# Shaping a minibinder against a helix-turn-helix domain

The target was an HTH cro/C1-type domain-containing protein, or possibly one domain of it. Its binding site spanned helices, short strands and adjoining loops, and the starting design was a three-helix minibinder of 75 residues.

Target sequence: MKKKFQDSISNSVYKYRVLSRLSQQDLADKVGVSKQTIFVMEKGNYTPSLLLALRIANFFDVEITKIFTYEPGGHKNEE

Starting binder: SSESEEEEEKESQALFFRVYRLIKGNKDLVKFLQKQGKKIPEAQQGESPESELEALKQLAAMLEELKKKQEEEKQ

Predicted structure:
Amino acid sequence: MKKKFQDSISNSVYKYRVLSRLSQQDLADKVGVSKQTIFVMEKGNYTPSLLLALRIANFFDVEITKIFTYEPGGHKNEE
Amino acid sequence: SSESEEEEEKESQALFFRVYRLIKGNKDLVKFLQKQGKKIPEAQQGESPESELEALKQLAAMLEELKKKQEEEKQ
């Protein structure tokens, strides 16, 4: 059994970036972050600010809830 | 200090979680959020991180009001 008490947000940024034929650096420049931030986000190790999430969703013109998925953290026991 | 910046980042992240819960499953609120989000640099002169956070807080309040209005229309 694994418990996590911190909520997180998973994302599909890799999918939309590749579909748009952008490098990680290209996307980083467009949304105002470093390339490293895009890299870490695509690996699932980074929860963005709301502003960053909005910039990404609006850049790709997709619903923010389709590209970012809220993962509630620590109140449920896992099977 | 760096403590102040960490608190602002945590606050922005917590705001994202709160907003997500408001809009989840509600396409109208999602569209409203993203439309208003495009205006954040235009709505605030200076474009400082602090002014951006305040604009996002206002946006969250507007979402809460819109959701309440939707619920009132349903009775």
């Amino acid at each position: 059994m694994k418990k996590k008490f911190q909520d997180s947000i998973s994302n599909s940024v890799y999918k939309y970036r590749v579909l748009s034929r952008l490098s990680q650096q290209d996307l980083a420049d467009k949304v105002g972050v470093s390339k490293q931030t895009i890299f870490v986000m695509e690996k699932g190790n980074y929860t963005p600010s709301l502003l960053l999430a909005l910039r990404i969703a609006n850049f790709f013109d997709v619903e923010i809830t389709k590209i970012f998925t809220y993962e509630p953290g620590g109140h449920k026991n896992e099977e | 200090s760096s403590e102040s910046e960490e608190e602002e980042e945590k606050e922005s992240q917590a705001l994202f979680f709160r907003v997500y819960r408001l809009i989840k499953g509600n396409k109208d609120l999602v569209k409203f959020l993203q439309k208003q989000g495009k205006k954040i640099p235009e709505a605030q002169q200076g474009e400082s991180p602090e002014s951006e956070l305040e604009a996002l807080k206002q946006l969250a309040a507007m979402l809460e009001e819109l959701k309440k209005k939707q619920e009132e229309e349903k009775q």

All structures were computed, and every verdict on binding was a prediction drawn from a modeled interface, not a measurement. Each design was made by editing the best one so far, called the reference. Edited residues always belonged to the binder.

## The target's helices and neighboring strands

The first design carried V30I, in helix 2, where valine had rested against target Glu63. The binder was predicted to bind about as before, and the edit was dropped. Isoleucine also reached target Thr65, but that extra contact apparently added little.

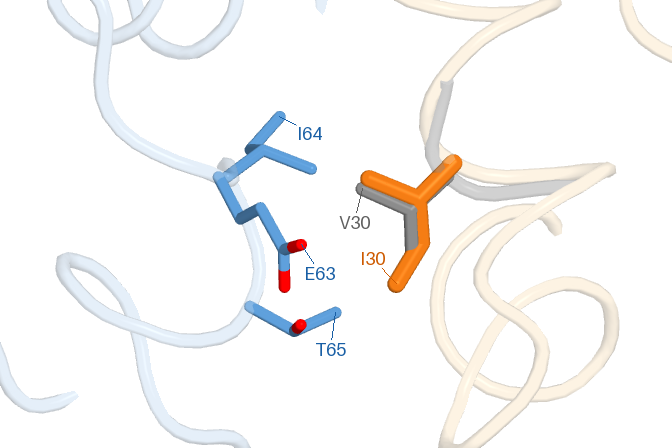
V30I beside target Glu63, Ile64 and Thr65, with the old side chain gray, the new one orange and target residues blue. Here and below, any dashes link polar atoms that lie close in one sampled model; the text follows the consensus of the predictions, so the two can differ.

Next came E9L, L33Q and E52V. Glu9 had lacked a steady partner, Leu33 had touched target Leu54 and Ile64, and Glu52 had met target Leu51 and formed a salt bridge with Arg55. Predicted binding worsened sharply. The binder could not be placed reliably, so no contacts were available to explain the loss.

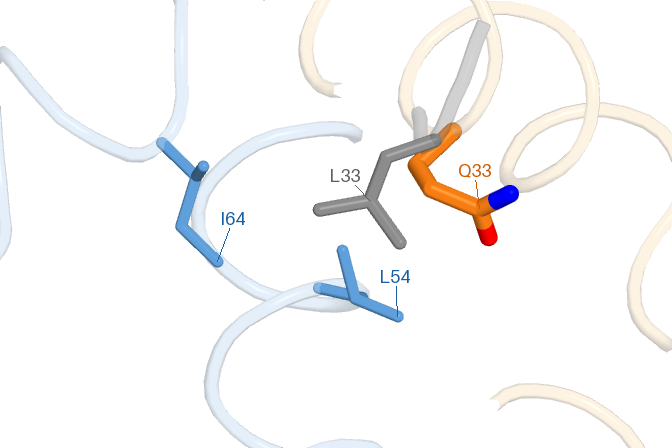
L33Q with target Leu54 and Ile64.

Another design combined Y20M, Q34N and L56Q. Tyr20 had lain against target Thr65 and Phe68 through Tyr70, Gln34 had hydrogen-bonded to target Asn58, Val62 and Ile64, and Leu56 had touched target Leu50 and Leu51. The modeled complex suggested tighter binding, and this became the reference. Met20 lost tyrosine's hydrogen bond to target Phe68 but reached Ile9 and Ile64, Asn34 kept the bond to target Ile64, and Gln56 bonded to the backbone of both target leucines. Flexible nonpolar packing and new backbone bonds may each have helped.

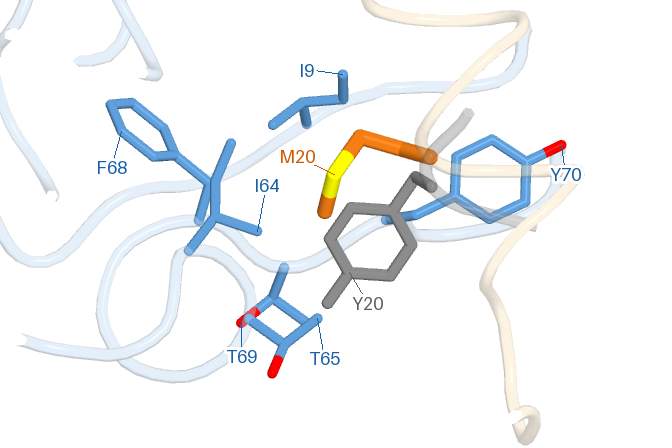
Y20M among target Ile9, Ile64, Phe68 and Tyr70.

S12A, K24H and P41V followed. Ser12 had met target Ser49 and the Leu50 backbone, Lys24 had touched target Tyr70, and the backbone of Pro41 had bonded to target Arg55. The binder was now expected to bind more readily, and all three edits were kept. Ala12 stayed against target Ser49, His24 added target Pro72, and Val41 lay against target Leu54, Arg55 and Asn58. Broader packing plausibly contributed, though no edit was tested alone.

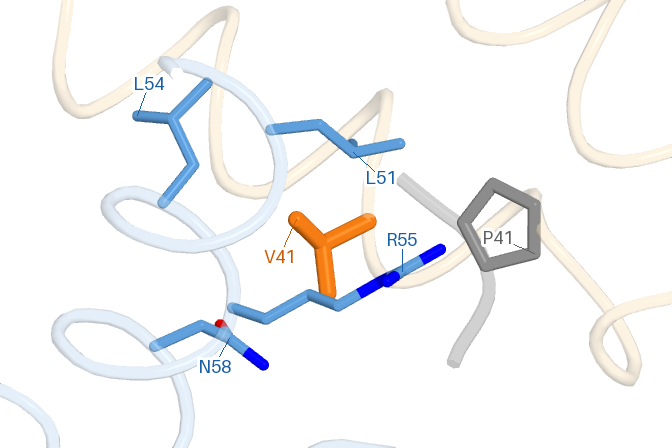
P41V beside target Leu51, Leu54, Arg55 and Asn58.

## The pocket near target Leu50 and its surroundings

The next edits were F16V, V41I and E47K. Phe16 had occupied a pocket lined by target Ile9, Thr47 through Leu50, Ala53, Ile64 and Phe68. Val41 had lain around target Leu54, while Glu47 had grazed target Val31, Gly32 and Arg55. Computed binding worsened. Ile41 added target Leu51 and Lys47 touched target Gly32, but Val16 retained only target Ile9, Ser49 and Leu50, probably leaving the pocket underfilled.

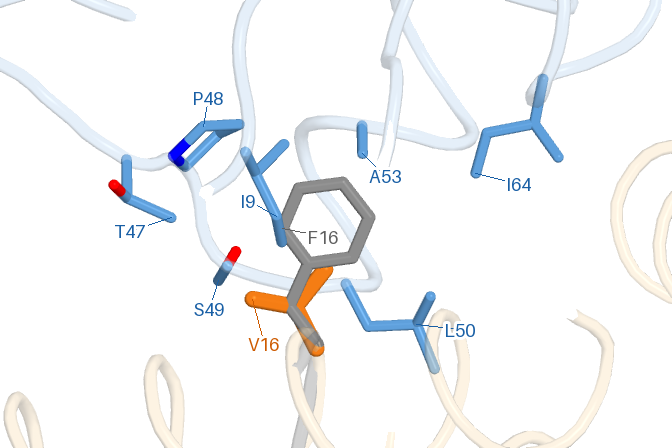
F16V among target Ile9, Pro48, Leu50 and Ala53.

V30E, L33S and E52M replaced residues that had contacted target Thr65, Ile64 and Arg55, respectively. The model suggested essentially unchanged binding, so the reference stood. Glu30 kept its partner, Ser33 had no steady one, and Met52 traded the salt bridge for packing against target Leu51. Either the lost contacts mattered little or gains, including binder Leu59 against target Leu54, offset them.

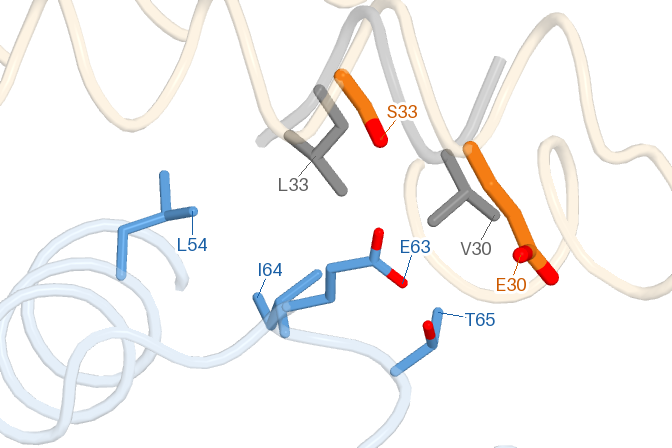
V30E and L33S near target Leu54, Glu63, Ile64 and Thr65.

A12L, L15M and F16Y all fell in helix 1, where Ala12 had touched target Ser49, Leu15 had touched target Leu50, and Phe16 had filled the pocket. This binder was predicted to bind less readily. Leu12 and Met15 kept those partners, and Tyr16 lost only target Ile64. Burying a hydroxyl without a hydrogen-bond partner may have been costly, although the contacts did not settle the cause.

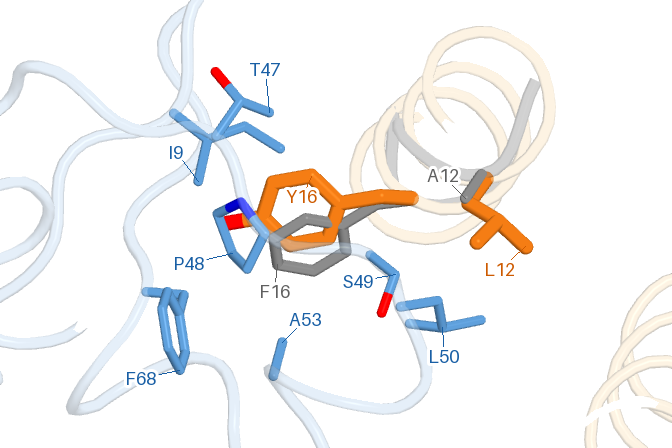
F16Y and A12L with target Ile9, Ser49, Leu50 and Phe68.

Q13K, K38L and I40P came together. Gln13 had hydrogen-bonded to the backbone of target Thr47, and Lys38 to target Asn58; Ile40 had made no lasting contact. Binding worsened in the prediction. Lys13 and Leu38 still touched those partners but without hydrogen bonds, a possible reason for the decline. Pro40 may also have distorted helix 2, since neighboring Val41 shifted from target Arg55 and Asn58 to Leu51.

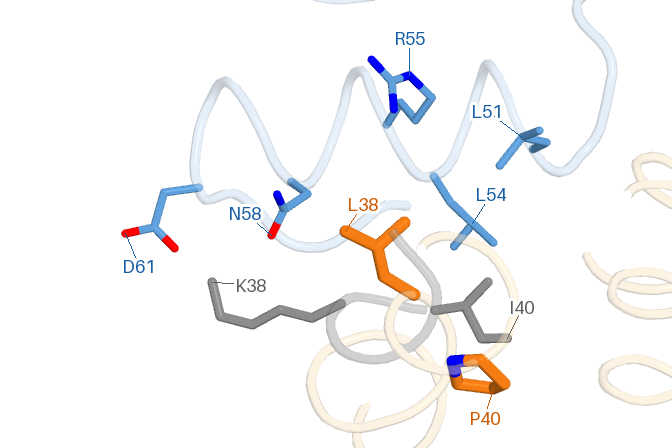
K38L and I40P near target Leu54, Arg55 and Asn58.

E47A alone changed the loop glutamate that had brushed target Val31, Gly32 and Arg55. The modeled complex pointed to tighter binding, and this became the reference. Ala47 made no steady contact, so the benefit was probably indirect. Among other shifts, binder Ala12 and Gln56 gained hydrogen bonds to the backbone of target Leu50, while bonds to target Asn58 and Arg55 disappeared.

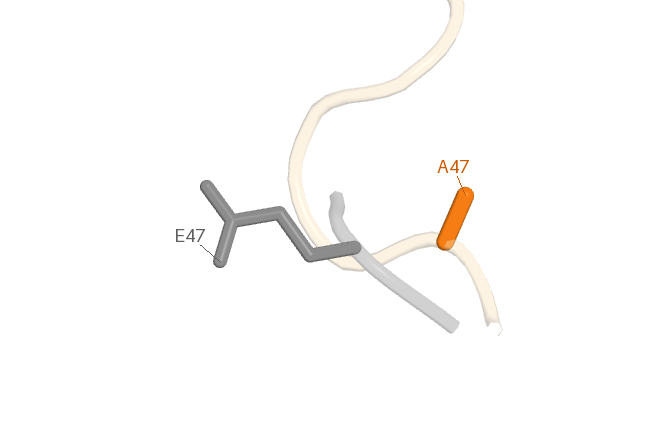
E47A, with the old binder laid onto the new pose and no target residue near enough to draw.

## Helix 1 across the pocket and strands

The following design carried A12L, F16Q and R21Q. Ala12 had met target Ser49 and Leu50, Phe16 had sat in the pocket, and Arg21 had touched target Tyr70 and paired with Asp7 and Glu78. The binder was expected to bind far less readily. Leu12 lost steady contact, Gln16 reached only part of the pocket, and Gln21 bonded to target Tyr70 but lacked the salt bridges. A polar amide in a nonpolar pocket likely compounded the other losses.

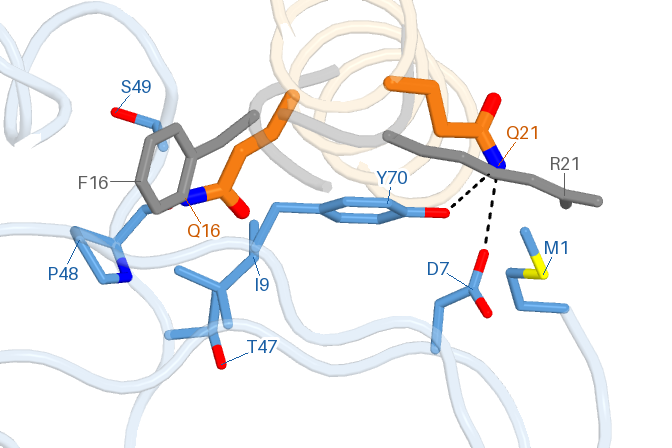
F16Q and R21Q with target Asp7, Ile9, Ser49 and Tyr70.

In the design with A12G, F17K and E52Q, Ala12 had adjoined target Ser49 and Leu50, Phe17 had covered target Asp7, Ser8, Ile9 and Tyr70, and Glu52 had met target Leu51 and Arg55. Predicted binding held, and the reference stayed. Gly12 kept its backbone bond, Lys17 touched target Ile9, and Gln52 kept its packing without the salt bridge. Lysine's long hydrocarbon stem may have partly replaced the ring.

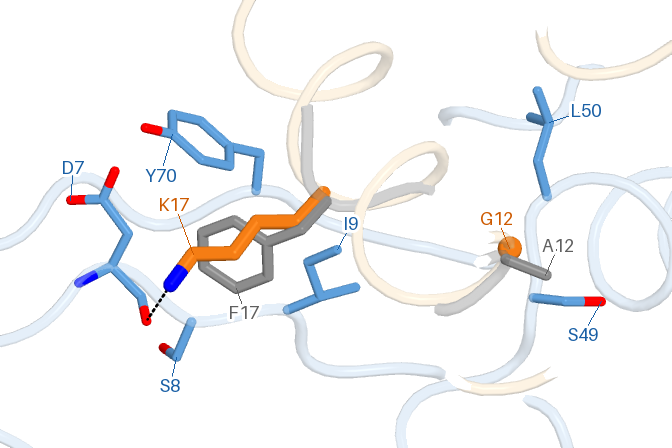
F17K and A12G with target Ile9, Ser49, Leu50 and Tyr70.

A12S, F16L and N34K altered the alanine beside target Ser49, the pocket phenylalanine, and the asparagine bonded to the backbone of target Ile64. The model suggested looser binding. Leu16 lost target Thr47, Ser49 and Phe68, and neither Ser12 nor Lys34 kept its bond to the target backbone. These losses apparently outweighed a new salt bridge from Lys34 to target Asp61.

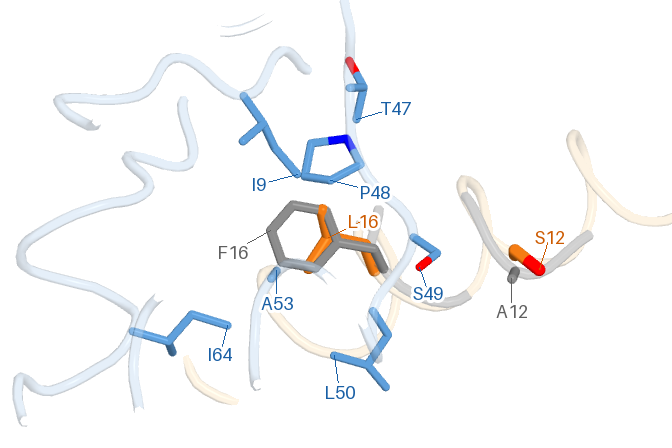
F16L and A12S among target Ile9, Thr47, Ser49 and Leu50.

Then came F16W, R21E and V30P. Phe16 had occupied the pocket, Arg21 had paired with target Asp7 and Glu78, and Val30 had touched target Thr65. The binder was predicted to bind much less readily, and no dependable bound arrangement emerged. Pocket crowding, charge repulsion and a proline-disrupted helix were all plausible causes that could not be separated.

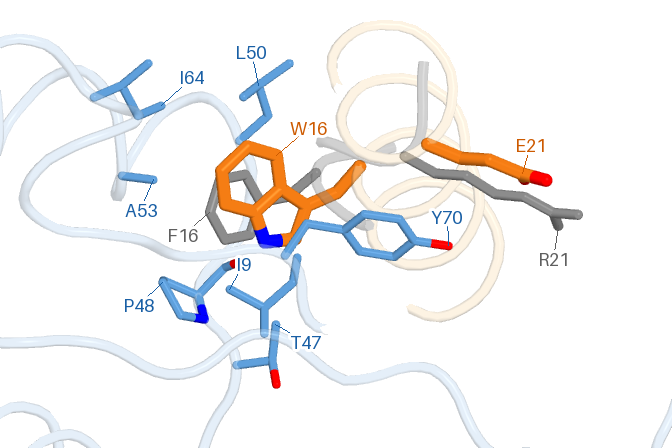
F16W and R21E with target Ile9, Leu50, Ala53 and Tyr70.

I23V shortened a side chain that had only skimmed target Thr65. Computed binding held about level, and the edit was not kept. Val23 had no steady partner, consistent with a peripheral position.

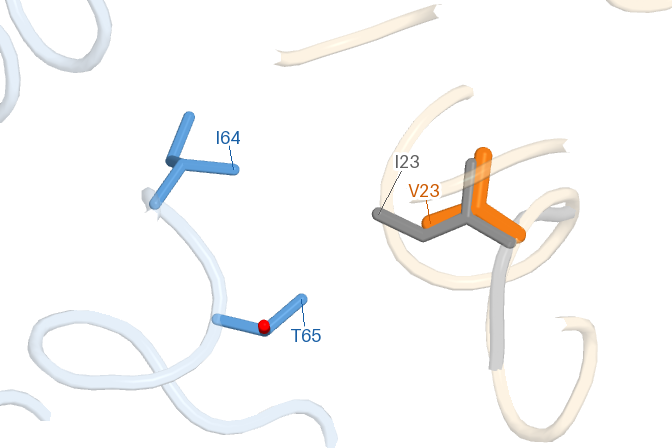
I23V near target Ile64 and Thr65.

F17G removed the side chain lying across target Asp7, Ser8, Ile9 and Tyr70. The modeled complex suggested much looser binding. Gly17 scarcely reached target Ile9 and Tyr70, and binder Glu52 and Gln56 also lost contacts. Since lysine had been tolerated here, the likely need was for a substantial, helix-friendly side chain, not necessarily a ring.

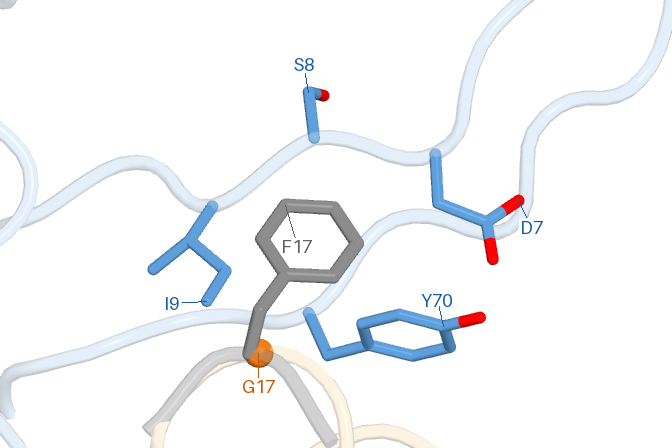
F17G beside target Asp7, Ser8, Ile9 and Tyr70.

F16L, K38D and E52P replaced the pocket ring and the residues that had formed salt bridges with target Asp61 and Arg55. This binder was expected to bind less readily. Both bridges vanished, although Asp38 bonded to target Asn58 and Pro52 touched target Leu51. Leu16 again missed target Thr47, Ser49 and Phe68, suggesting poorer pocket filling, perhaps with added strain from proline in helix 3.

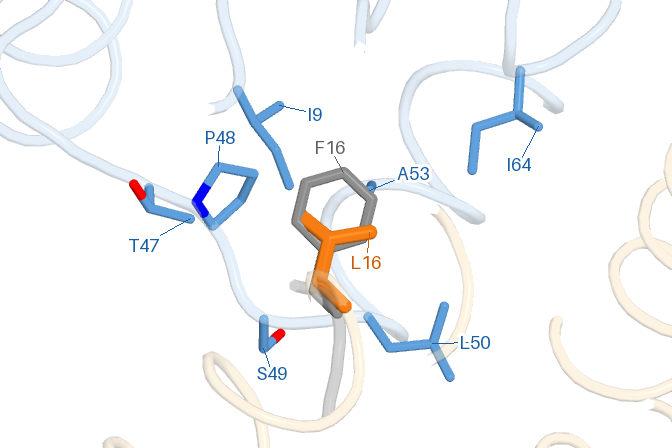
F16L among target Ile9, Pro48, Leu50 and Ala53.

## The whole interface

The best design was the one produced by E47A, which also carried S12A, Y20M, K24H, Q34N, P41V and L56Q. It was predicted to bind far better than the start, with a confidently modeled interface.

Final binder: SSESEEEEEKEAQALFFRVMRLIHGNKDLVKFLNKQGKKIVEAQQGASPESELEAQKQLAAMLEELKKKQEEEKQ

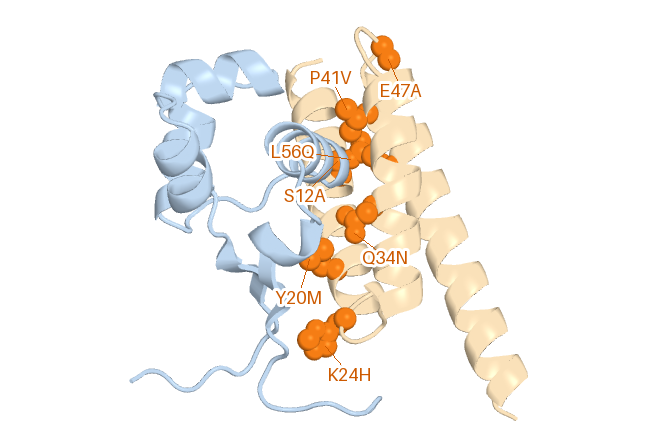
The final complex, with the target pale blue, the binder pale orange and side chains that differ from the start as orange spheres.

The predictions favored phenylalanine at binder position 16, in the pocket around target Ile9, Leu50, Ala53 and Phe68. Every design that replaced it fared worse, though always alongside other edits. Position 17 appeared to need a side chain long enough to lie against target Ile9. Around this core, the favored design placed Met20 and His24 against target Tyr70, and nonpolar Val41 against target Leu54. Its amides Gln13, Asn34 and Gln56 bonded to the target backbone, and positive Arg21 faced target Asp7 and Glu78.

The models also favored a small residue at binder position 12 and alanine over glutamate at 47, while positions 23, 30, 33 and 52 tolerated some change. They argued against glycine at 17 and smaller, larger or more polar residues at 16, and, less certainly, against new prolines within helices or giving up hydrogen bonds to the target backbone.